# A minibinder for a galactitol-specific IIA component

Target, the PTS system galactitol-specific IIA component of *Alkalibaculum bacchi*: MGLQDFLNNDLVFIHTSARTSEEVFKQVADKAMSMDMITDAFLEKVTEREKNFPTGIETERFGVAIPHTNPEYVTKQFIAVVTSEEGVPFSRMDDANAQIKAKVIFVLGLNEPHTQLESLQAIMAVLQNDDKIQQILDSTDVEQVIKSILA

Starting binder, 71 residues: DEAERLARAVQRRLIAQGLRVYVLVFAYYDPDDDDGELSYLMIAFTLDEVKVFDDVEPDDDPDEIAAAFAQ

Predicted starting complex, target first:
Amino acid sequence: MGLQDFLNNDLVFIHTSARTSEEVFKQVADKAMSMDMITDAFLEKVTEREKNFPTGIETERFGVAIPHTNPEYVTKQFIAVVTSEEGVPFSRMDDANAQIKAKVIFVLGLNEPHTQLESLQAIMAVLQNDDKIQQILDSTDVEQVIKSILA
Amino acid sequence: DEAERLARAVQRRLIAQGLRVYVLVFAYYDPDDDDGELSYLMIAFTLDEVKVFDDVEPDDDPDEIAAAFAQ
């Protein structure tokens, strides 16, 4: 199962108007719930986990984040992609007292992570490649966003 | 929560050694294990490498895990 099967056009949110991480999580959760991919506890649990174990990452040029939660709240695996022109505040993974403004956010729904090692590696490559992040931010088309991640 | 605290402890040790690293842990239910207990996949990411450990227990010693990742 490759990253293509894991990425879903309906879970790509270009230039979100959300201003907080919880608003991002609600946007993703509402759609994922409508697609039967999560339980009704997912929103509360991903929000709680991000507060306790932040996933914000500062690259040379951008902020990014990879929020996720425990497997019992995911019934069908997914990667949701959210972009933000202004950036959404997330606490830093390596310093919870510092914040970044995340412009690319990968909200992960994983309950069988071994089946997704290639997908996780591809996402991490994006998070460590400012040129790919820039390409994603320049995209106004869901399919172009997905192609930029997969390239 | 215990596995996440372990991952953060491993990350802190690797950073203290001078590595620029992010350590993530994902919980899952192993289909070969019918006792209903969680299993954990731990992944250390540097700029150049990804190292994966799939037999991590929450009560493992973070010093031993960090030593394995740093080689």

The binder's first two strands cover a hydrophobic target patch that includes I66, M93, L117, L120 and M124. Its first helix meets target R49 and F53, and its loop residues Y29 and L38 rest on target P71. All structures and binding effects described here are computed, not measured in a laboratory.

## The first strand and neighboring loops

What does Y22H/L24V/F26D/Y29L do to the starting binder? It is expected to reduce affinity greatly and is dropped. The original residues cover target I57, M93, L120 and P71, among others. The variant cannot be placed reliably, so its contacts are unknown. Lost hydrophobic surface is a plausible cause, but no single mutation can be blamed.

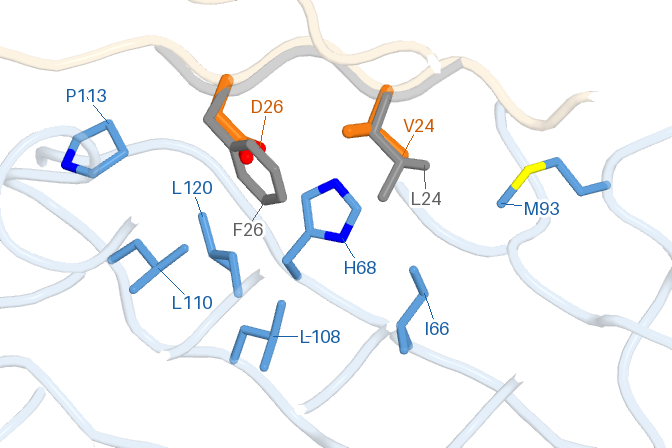
F26D/L24V laid onto the earlier pose near target I66, H68, M93 and L120, with old side chains gray, new ones orange and target residues blue. Throughout, dashed lines are the polar contacts of just the one model drawn; the text goes by what most predictions agree on, which may be fewer bonds.

How does the loop pair L38R/L47P fare? It is expected to enhance affinity and becomes the working design, the base for further mutations. L38 touched target P71, whereas R38 lies against target N70 and forms a salt bridge with E72. Position 47 only grazes target Q128 either way. The charge pair is the likelier cause, though this step does not isolate it.

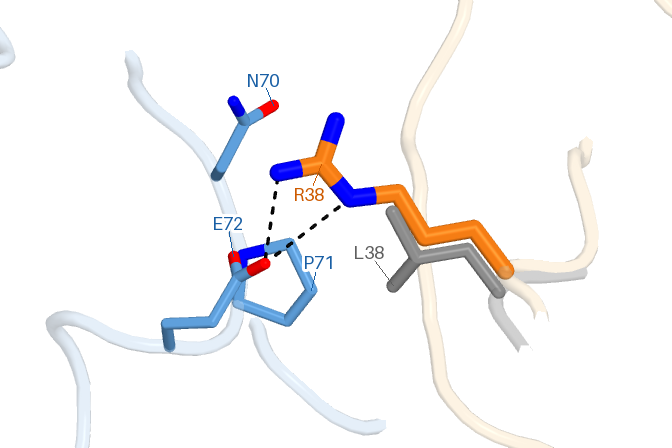
L38R beside target N70, P71 and E72.

What follows from Y29T, just past the first strand? Predicted affinity is about the same, and Y29 stays. Threonine gives up the ring's contacts with target P71 and E72, suggesting that they matter little or are offset by packing gained elsewhere.

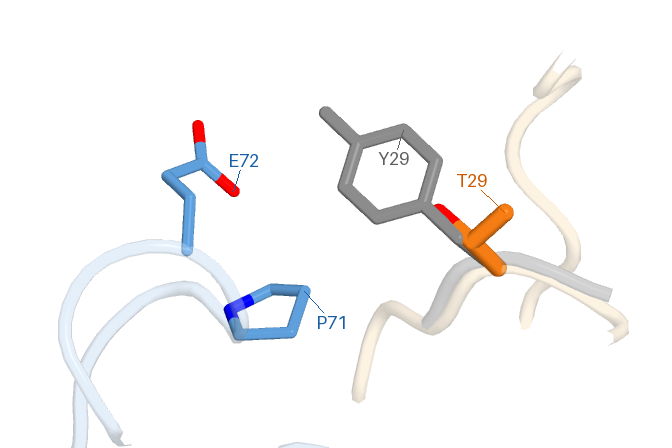
Y29T beside target P71 and E72.

What about F26E, within that strand? A large reduction in affinity is expected, so F26 remains. Phenylalanine sits among target H68, L108, L110, P113 and L120. Glutamate pairs with target R49 but leaves H68, L108 and L120, and binder R8 loses its hydrogen bonds to the target backbone. The salt bridge apparently cannot repay the lost nonpolar packing.

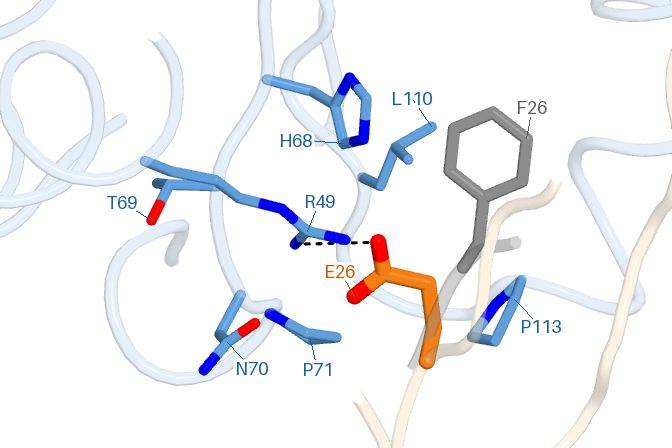
F26E with target R49, H68, P71, L110 and P113.

## The helix and the second strand

How does E4W/F26Y/R38Y/P47S compare with the working design? It is expected to reduce affinity sharply and is set aside. W4, on the helix, and Y38 keep contact with target R49 and E72, respectively, but forfeit the salt bridges. Y26 hydrogen-bonds to the target backbone at L110 and N111 while leaving L108 and L120, and position 47 stays peripheral. Lost charge pairs and a displaced ring could both contribute.

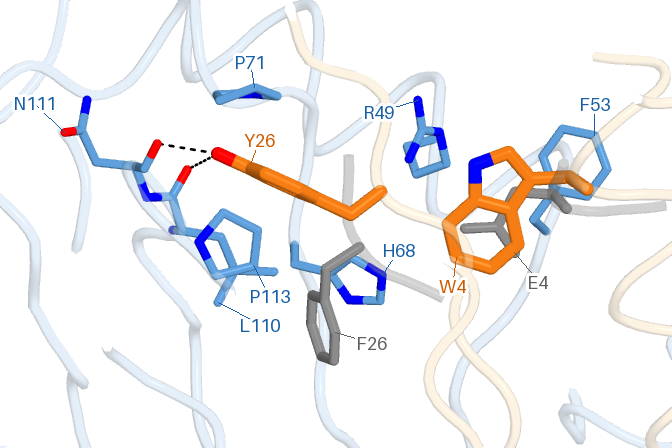
F26Y/E4W with target R49, F53, H68, L110 and N111.

What does F45L do on the second strand? Expected affinity hardly changes, and F45 is retained. Leucine still meets target M124 and also reaches Q128, so an aromatic ring seems unnecessary here.

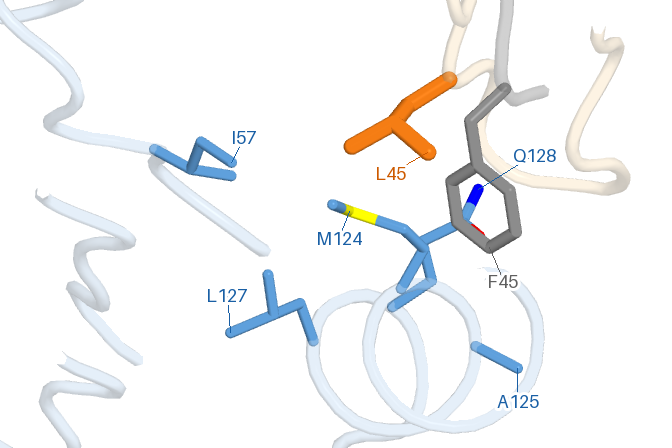
F45L near target M124 and Q128.

What comes of R20K, in the loop before the first strand? It is expected to enhance affinity and joins the working design. Arginine had no persistent partner, and lysine only brushes target E60 and Q128. Both are positive, and these faint contacts do not explain the gain.

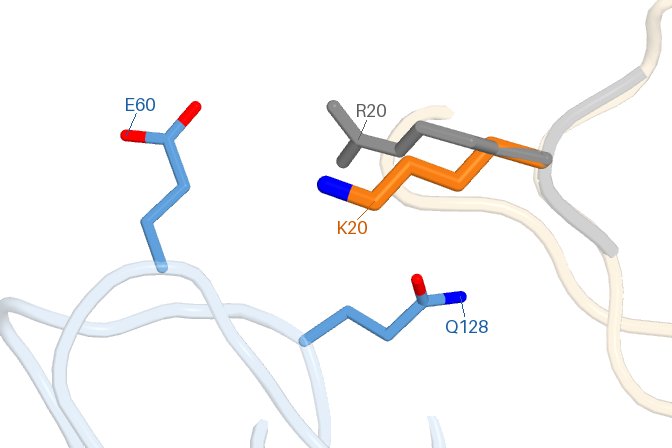
R20K near target E60 and Q128.

And L41S, on the second strand? This step is expected to reduce affinity greatly, so leucine stays. L41 covers target P113 and L117, while the small, polar serine holds no lasting contact. Binder Y28 also loses target H114, and binder Y29 its hydrogen bond to target E72. Leucine's bulk probably helps seat this side of the sheet.

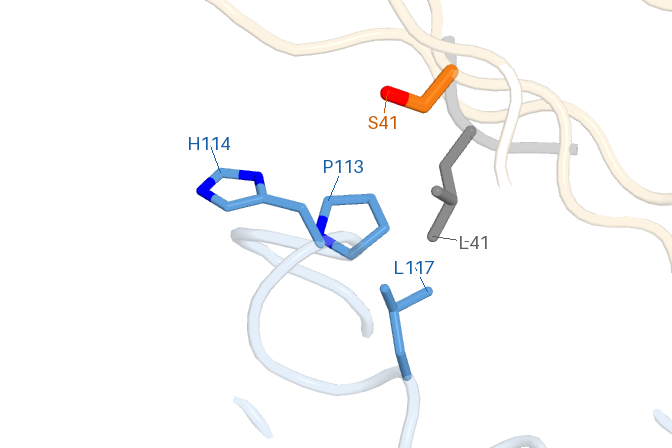
L41S with target P113, H114 and L117.

## Across the sheet and its rim

What is the effect of E4Y/Y22F? The pair is expected to reduce affinity and is not kept. Y4 replaces the salt bridge to target R49 with a hydrogen bond. F22, lacking the hydroxyl, keeps target I57 and M93 but trades D94 for M124. Either lost polar feature could matter.

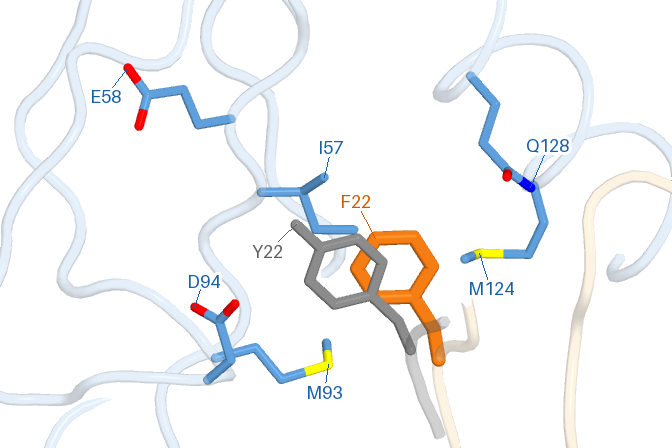
Y22F among target I57, M93, D94 and M124.

Does the loop charge reversal D48R matter? Affinity is expected to stay about level, and D48 remains. Neither side chain settles against the target, which may be why either charge is tolerated.

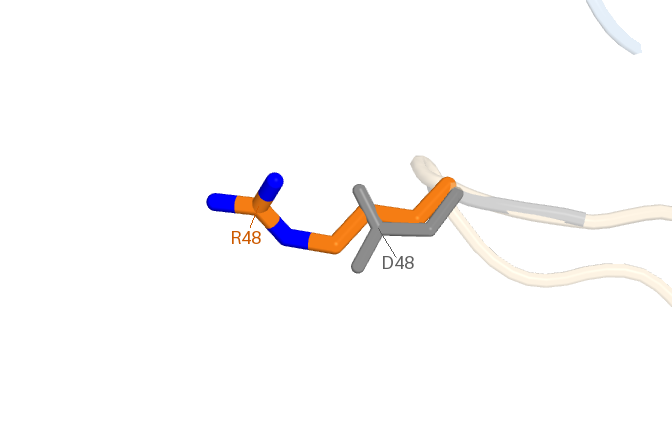
D48R, with no target residue near enough to draw.

How does V25Y/Y28T/V50S/V52Y, spanning the first and third strands, turn out? It is expected to reduce affinity steeply and is discarded. Y25, through its backbone, hydrogen-bonds to target R49, T28 to target Q116 and S50 to target Q128, while Y52 extends to target Q121. However, position 28 leaves target P113 and H114, position 50 leaves target Q121, and binder F26 and A27 lose packing. The new bonds seem not to compensate, though the individual effects cannot be separated.

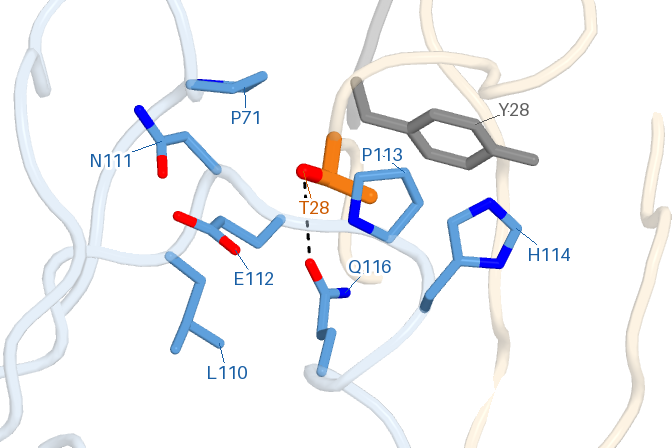
Y28T near target P113, H114 and Q116.

What happens with L24D, on the first strand? It is expected to enhance affinity and is carried forward. Leucine touched target I66, M93 and M124. Aspartate keeps M93 and forms a salt bridge with target R49. Hydrogen bonds also appear between binder V25's backbone and target H68, and between binder Y22 and the backbone of target E58. A position that looked hydrophobic seems to suit an acid because a positive partner is within reach.

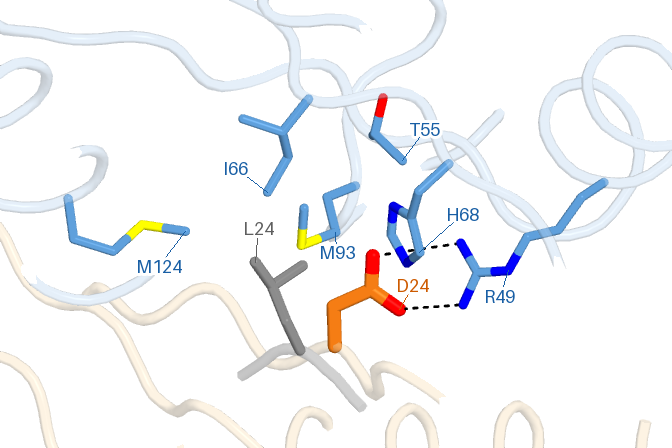
L24D with target R49, I66, H68 and M93.

What does V52I change on the third strand? Predicted affinity is essentially unmoved, so V52 stays. The larger isoleucine keeps target L117 and adds Q121, while binder F26 loses target I66, perhaps an even trade.

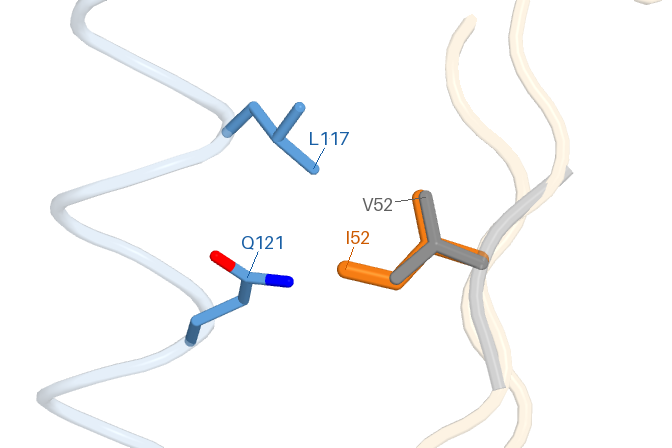
V52I beside target L117 and Q121.

How does Q11M/P47H/E49R/V50G fare? It is expected to enhance affinity, and all four mutations enter the working design. On the helix, M11 exchanges glutamine's hydrogen bond to the backbone of target M93 for packing against that residue, still touching target D94. H47 remains marginal, binder R49 preserves a backbone hydrogen bond to target Q128, and G50 largely withdraws from target M124. Binder I43 now reaches M124, and binder K20 pairs with target E58. Methionine's nonpolar contact may help, but no mutation can be credited alone.

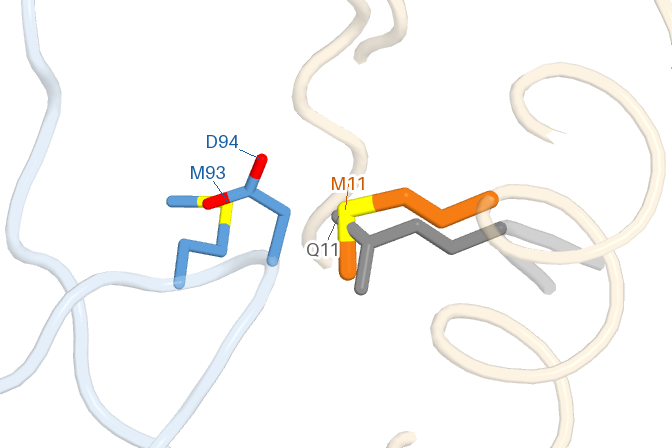
Q11M against target M93 and D94.

What results from Y22V/A44H/G50L/K51V, spread over the three strands? A large reduction in affinity is expected, and the working design stands. V22 still touches target I57, M93 and D94 but loses tyrosine's hydrogen bond to E58. L50 gains packing against target Q121 and M124, while positions 44 and 51 lose their faint contact with M124. The K20 salt bridge to target E58 and the V25 bond to target H68 also disappear, suggesting that the sheet sits less well.

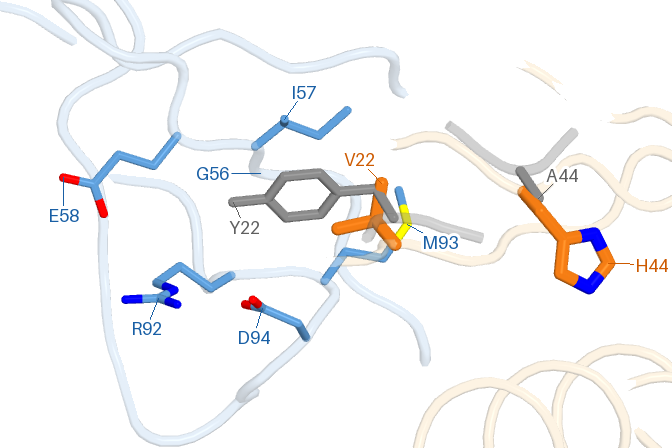
Y22V/A44H with target I57, E58, M93 and D94.

What does D24L/L41I do to the first two strands? It is expected to reduce affinity greatly and is not adopted. L24 regains target I66 but loses the salt bridge to target R49. I41, branched nearer the backbone, shifts from target Q116 and L117 to P113 and H114. The earlier L24D step suggests that removing the acid contributes, while isoleucine's share is unknown.

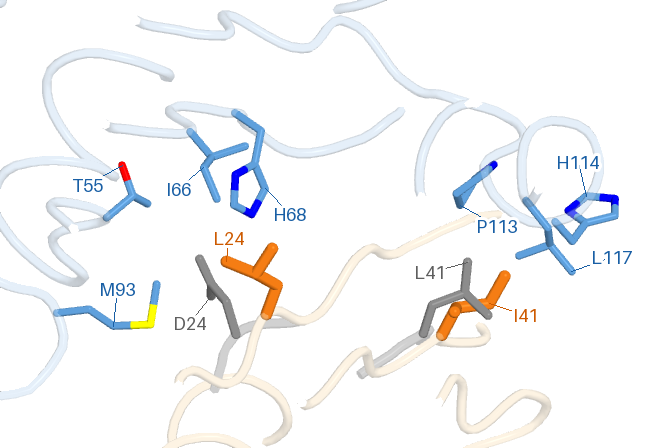
D24L/L41I with target I66, M93, P113, H114 and L117.

## The whole interface

The best design carries Q11M/R20K/L24D/L38R/L47H/E49R/V50G, which together are expected to enhance affinity greatly over the start: DEAERLARAVMRRLIAQGLKVYVDVFAYYDPDDDDGERSYLMIAFTHDRGKVFDDVEPDDDPDEIAAAFAQ

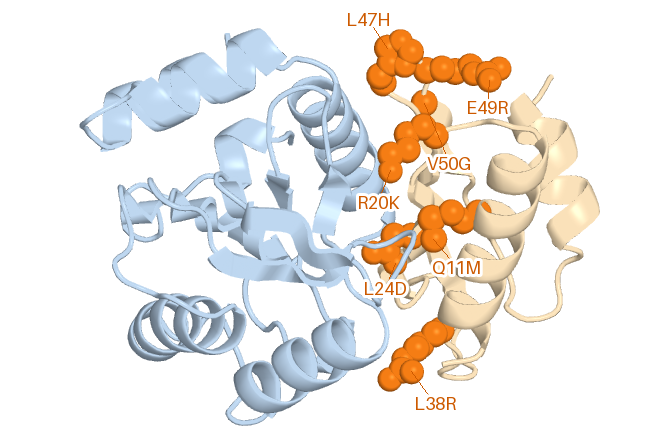
The final complex, with the target pale blue, the binder pale orange and side chains that differ from the start as orange spheres.

The predictions favor a hydrophobic center: phenylalanine at binder position 26 against target H68, L108 and L120, and leucine at 41 against target L117. Binder I43 and F45 extend that surface over target M124, with leucine tolerated at 45.

Around the center they favor complementary charges: binder D24 and E4 facing target R49, binder R38 facing target E72, and binder K20 near target E58 and D94. Binder Y22 and M11 cover target M93. Among these surrounding residues, only D24 and K20 are supported by single mutations.

The predictions disfavor an acid at binder position 26, a small polar residue at 41, and combinations that give up established packing or salt bridges for new hydrogen bonds. The lone mutations at binder positions 29, 48 and 52 make little predicted difference.